Researcher: The surface this nanobody covers is a patch of helices and loops on a bacterial addiction module antidote protein of the HigA family.

Target: MSNMIPLEHPGAILLEEFIEPLGLTPYKVAKEIGIQQTALGEILKGKRGISIYVGLKLAKFFGMSEEYFVKLQMQYDLDKAKKSKNSSIGKIIPFRPKGRKPSEVEELQEA

Starting nanobody: EVQLVESGGGLVQPGGSLTLSCAASGSTSGIYIMAWYRQAPGKKRELVAGISVDGRDGYMDSVKGRFTISRDNAKNSVYLQMNSLRAEDTAVYYCAAGVIIDLLTSRYWGQGTLVTVSS

How do they meet?

Modeller: The structures and binding outcomes here are all predictions, with no measurements behind them. Numbering is sequential along each chain, not an antibody scheme.

In the binder's CDR1, Y32 lies against target E17 and F18 and hydrogen-bonds to the E17 backbone, while I33 rests on target P21 and L22. Framework L47 also meets that proline. In CDR2, R56 hydrogen-bonds to the target backbone at F61 and F62. In CDR3, I100 covers target F18, M64 and Y68, and L103 lies along target Y68, K71 and Q75. Binder R107 forms a salt bridge with target E17 and a hydrogen bond to the E16 backbone.

This design is the template until a variant beats it and takes over.

Researcher: Does binding rise after I33->F/I100->W?

Modeller: No, it is predicted to fall sharply. Both isoleucines sit on hydrophobic target residues, and with aromatics there the binder cannot be placed reliably. The rings may be too bulky, though either edit could be responsible.

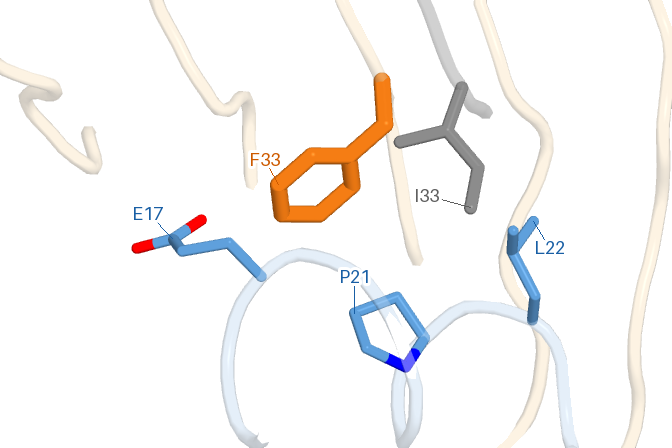
Binder I33->F near target E17, P21 and L22, with the old side chain gray, the new one orange and target residues blue. Throughout, dashed lines are the polar contacts of just the one model drawn; some don't hold up in repeat predictions, and the text doesn't count them.

Researcher: Does G50->W/R107->N bind better or worse than the template?

Modeller: Far worse in the prediction, with no dependable pose. G50 in CDR2 grazes target P21 and L22, where tryptophan may not fit, and asparagine lacks the charge for R107's salt bridge to target E17.

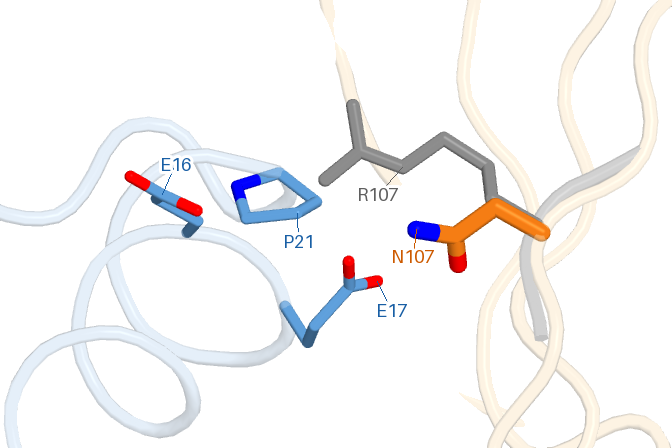
Binder R107->N, overlaid on the template's pose, near target E16, E17 and P21.

Researcher: With S29->F/Y32->F, is binding tightened or loosened?

Modeller: Greatly loosened, by the look of the prediction, and the binding mode is unclear. S29 in CDR1 has no lasting target contact. Phenylalanine removes Y32's hydroxyl, its likely link to the target E17 backbone, but that effect isn't isolated.

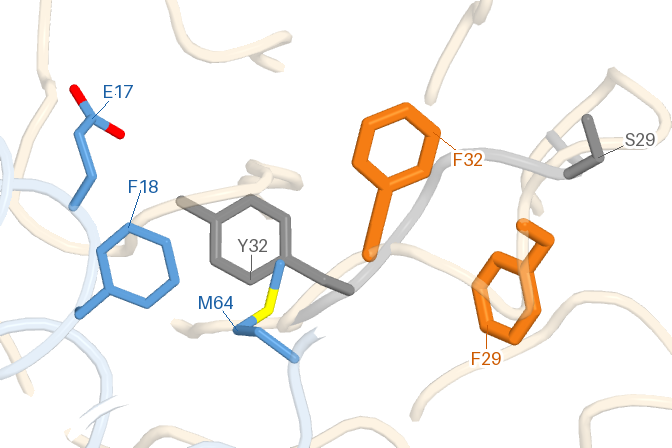
Binder S29->F/Y32->F, overlaid on the template's pose, with target E17, F18 and M64.

Researcher: Does I33->D/L103->S/R107->Y raise binding?

Modeller: No, predicted binding drops steeply, and no convincing complex emerges. The edits put a charge beside target P21 and L22, shorten the side chain on target Y68, and remove the positive partner of target E17. Any of these could hurt.

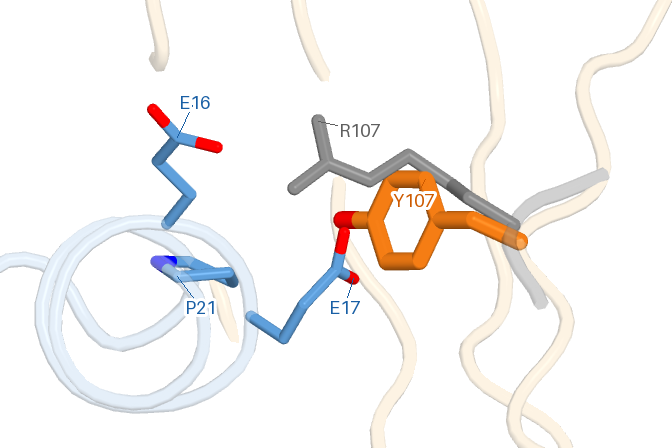
Binder R107->Y, overlaid on the template's pose, near target E16, E17 and P21.

Researcher: Is Y32->I/R56->I better or worse?

Modeller: Far better, as computed, and it becomes the template. I32 gives up the backbone hydrogen bond and settles on target F18 and M64. I56 also loses arginine's backbone bonds, only brushing target L22 and F61. In CDR3, L103 gains contact with target L72, and T105 with target E17. Nonpolar packing seems to outweigh the lost bonds, though neither edit can take sole credit.

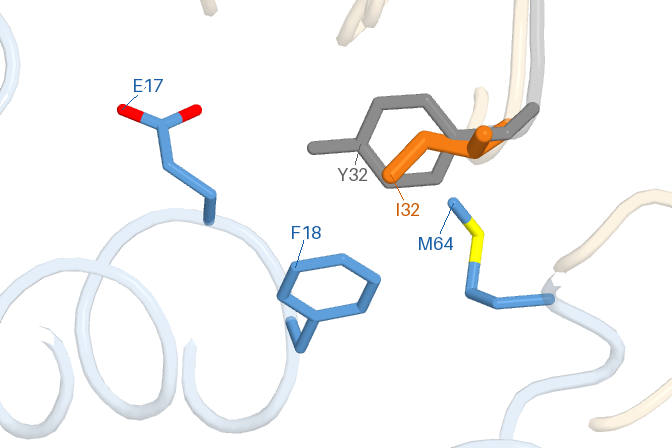
Binder Y32->I beside target E17, F18 and M64.

Researcher: Does G50->W/T105->R tighten or loosen binding?

Modeller: It is predicted to loosen it greatly, leaving no reliable pose. Arginine might seem suited to target E17, which T105 touches, but it needs more room. Tryptophan at binder position 50 has again accompanied a large loss, so crowding there is also plausible.

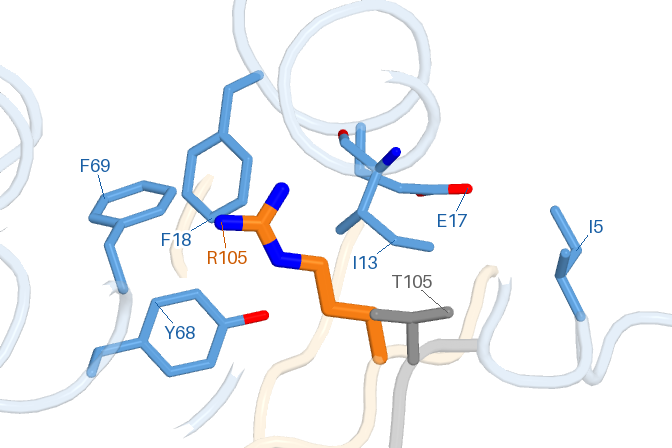
Binder T105->R, overlaid on the template's pose, with target I13, E17, F18 and Y68.

Researcher: Does binding go up with I32->E/S52->R?

Modeller: No, modelled binding falls. E32 loses target F18 and scarcely reaches M64, and binder I33 also loses its packing on F18. In CDR2, R52 keeps serine's contact with target L22 and hydrogen-bonds to the F62 backbone. Binder G50 gains a backbone hydrogen bond with target P21, and binder R107 a salt bridge with target E20. These polar gains apparently don't repay the lost hydrophobic cover.

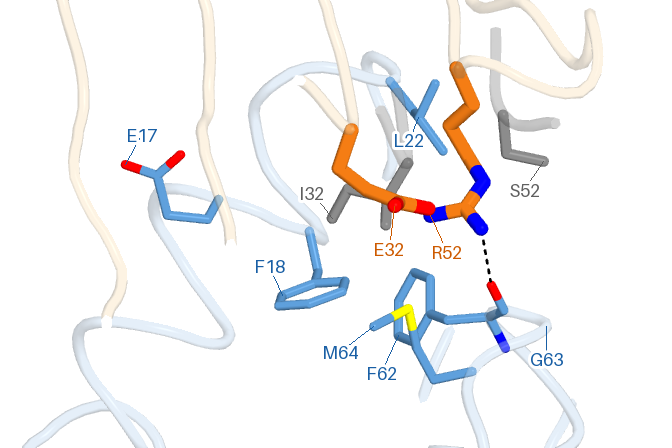
Binder I32->E/S52->R with target F18, L22, F62 and M64.

Researcher: Does I32->Q/G98->I/D102->G leave binding better or worse?

Modeller: Better, by prediction, and this is the new template. Q32 keeps target M64 but not F18. In CDR3, G98 has no steady contact, whereas I98 rests against target E17 and P21. G102, like the aspartate, only skims target Y68. Filling the space at position 98 is a plausible source of the gain, but the edits come together.

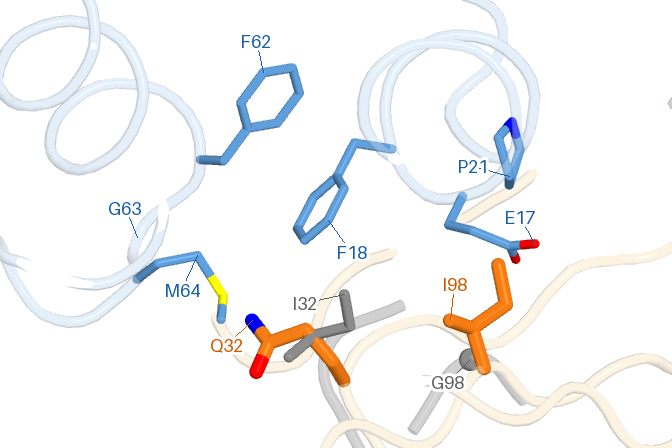
Binder I32->Q/G98->I with target E17, F18, P21 and M64.

Researcher: With I51->F/D54->S, is binding tighter or looser?

Modeller: Tighter, the prediction suggests, so both CDR2 edits join the template. D54 hardly reaches target F62 and G63, while the smaller, neutral S54 hydrogen-bonds to the F62 backbone. Binder position 51 stays marginal to target L22, but I56 now sits against target L22 and F61. The loop may be seating more closely.

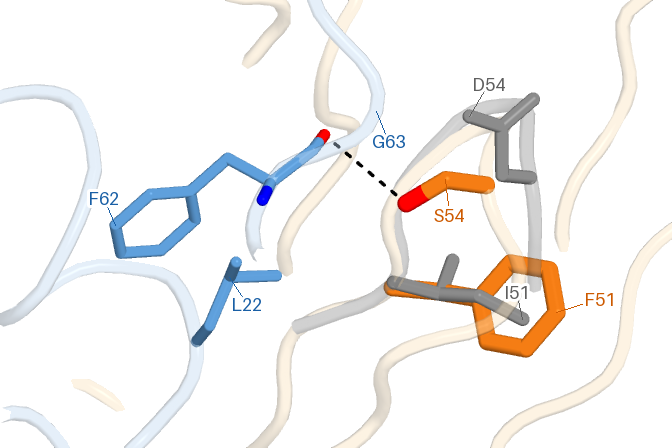
Binder I51->F/D54->S near target L22, F62 and G63.

Researcher: Does binding rise after S52->F/S54->I?

Modeller: No, it is expected to fall a long way, and the pose becomes uncertain. S52 touches target L22 and S54 bonds to the target F62 backbone. Larger side chains may crowd this spot, and neither replacement has a hydroxyl to offer.

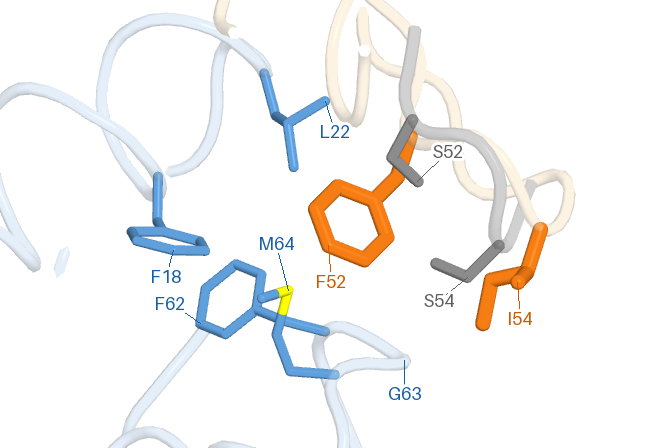
Binder S52->F/S54->I with target F18, L22, F62 and G63.

Researcher: Is T28->N/L103->S better or worse than the template?

Modeller: Far worse, as modelled. Position 28 in CDR1 makes no steady contact either way. L103 spans target Y68, K71, L72 and Q75, whereas serine just grazes L72. Binder T105 picks up target I13 and a hydrogen bond to Y68, but losing the leucine's grip on that helix probably dominates.

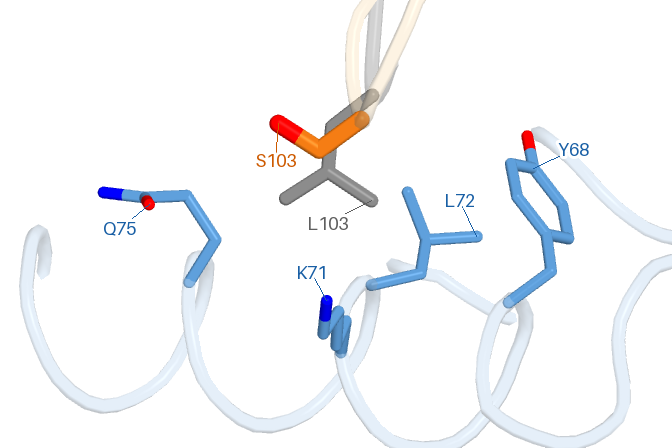
Binder L103->S beside target Y68, K71, L72 and Q75.

Researcher: Does S52->Y/L103->H tighten or loosen things?

Modeller: Predicted binding is much looser, with no trustworthy placement. Tyrosine may be too rigid and broad beside target L22, and flat, polar histidine may match the helix around target L72 less well than leucine.

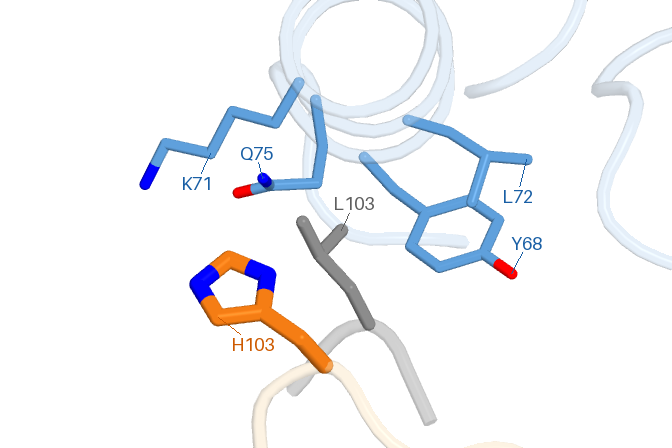
Binder L103->H, overlaid on the template's pose, with target Y68, K71, L72 and Q75.

Researcher: Does Q32->L/I98->Y/L103->N increase binding?

Modeller: No, computed binding falls heavily. The edits alter side chains that meet target M64, E17, P21 and the Y68 helix. Polar asparagine at binder position 103 is one suspect, but without a credible pose the contacts can't settle it.

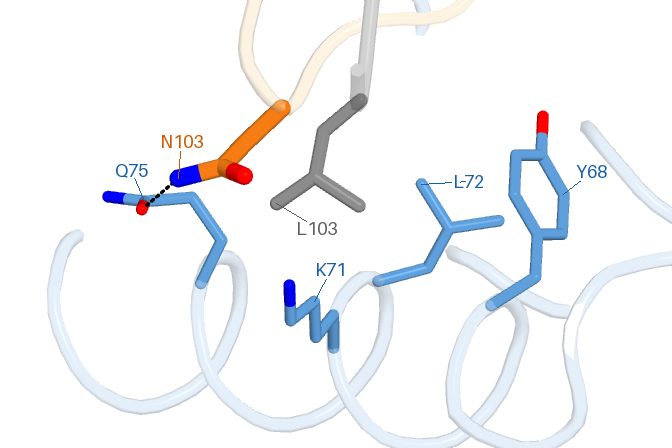
Binder L103->N near target Y68, K71, L72 and Q75.

Researcher: Is binding better or worse with G102->Y/T105->M?

Modeller: Worse, according to the prediction. Y102 still only skims target Y68, while M105 keeps threonine's contact with target E17 and adds I13 and F18. The contacts don't explain this loss, and touching more of the target is no guarantee of improvement.

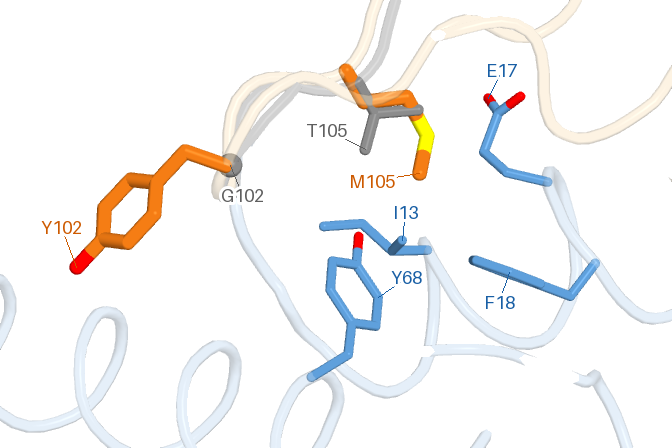
Binder G102->Y/T105->M with target I13, E17, F18 and Y68.

Researcher: With I100->T/L103->F/R107->V, is binding tightened or loosened?

Modeller: Greatly loosened, as modelled. T100 keeps target Y68 but loses F18 and M64. F103 holds only target K71, suggesting that shape matters there as well as hydrophobicity. V107 loses the salt bridge to target E17 and the bond to the E16 backbone. Each loss could contribute.

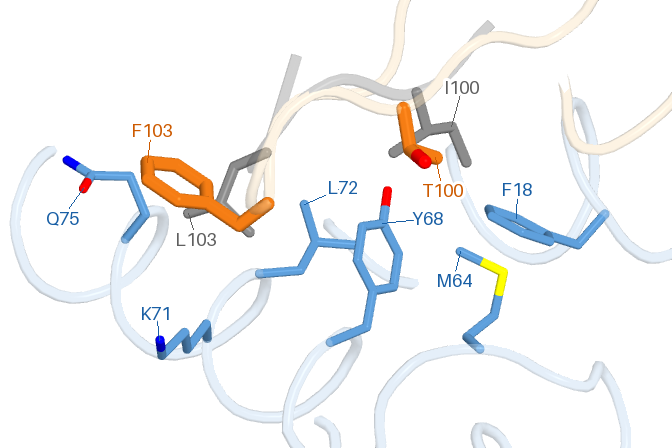
Binder I100->T/L103->F with target F18, M64, Y68, K71, L72 and Q75.

Researcher: Does binding rise with S52->D/I98->L?

Modeller: No, it is predicted to drop sharply, and no clear pose remains. Aspartate brings a charge next to nonpolar target L22, while leucine shifts the branch point of the side chain on target E17 and P21. The conservative edit can't be judged apart from its companion.

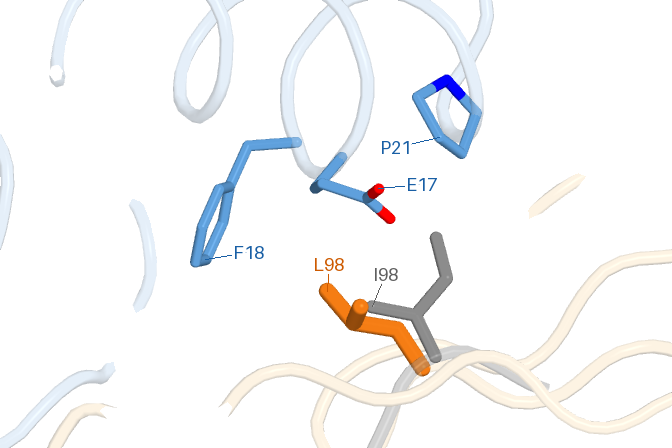
Binder I98->L near target E17, F18 and P21.

Researcher: Does I56->R/D57->A bind better or worse?

Modeller: Far worse, in the prediction. I56 lies across target L22, F61 and F62, but arginine keeps only F61. A57 loses aspartate's faint touch on target L22, and binder S54 loses its bond to the target F62 backbone. Together with the earlier opposite swap, this suggests that isoleucine suits the hydrophobic patch better, though neither variant isolates it.

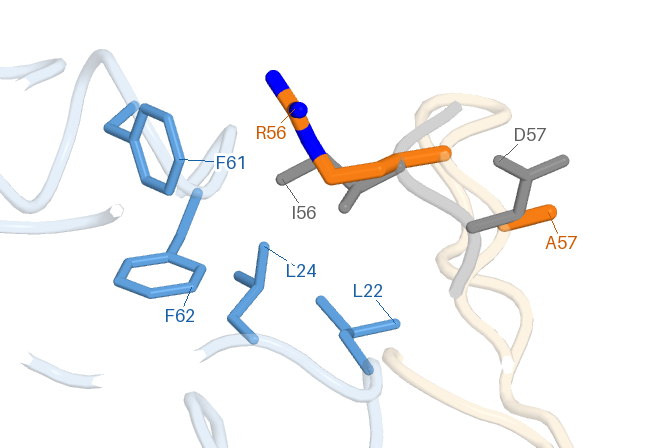
Binder I56->R/D57->A with target L22, L24, F61 and F62.

Researcher: Which design is best overall?

Modeller: The template carrying Y32->Q/I51->F/D54->S/R56->I/G98->I/D102->G. It is predicted to bind far better than the start, and its interface is modelled with confidence.

Final nanobody: EVQLVESGGGLVQPGGSLTLSCAASGSTSGIQIMAWYRQAPGKKRELVAGFSVSGIDGYMDSVKGRFTISRDNAKNSVYLQMNSLRAEDTAVYYCAAIVIIGLLTSRYWGQGTLVTVSS

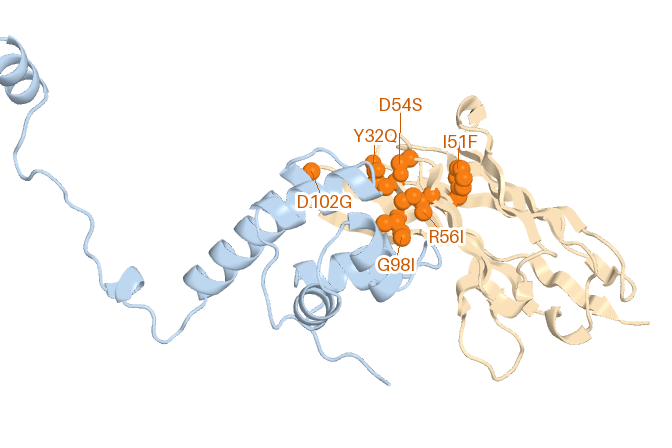
The whole final complex, with the target pale blue, the binder pale orange and side chains that differ from the start as orange spheres.

Researcher: What does this target want from a binder?

Modeller: The predictions favor branched aliphatic side chains over its hydrophobic surface. Binder I33 and I100 cover target F18 and its surroundings, I56 covers target L22, F61 and F62, L47 and I98 meet target P21, and L103 follows the target helix from Y68 to Q75. Among the binder's polar residues, they favor Q32 against target M64, S54 bonding to the target F62 backbone, and compact T105 and positive R107 at target E17.

Because every variant combines edits, advice on single positions is inferred. On the binder, the predictions favor keeping G50 and S52 small, and avoiding aromatics at 33, 98 and 100, charges at 32, 33, 52 and 56, and the loss of L103 or R107.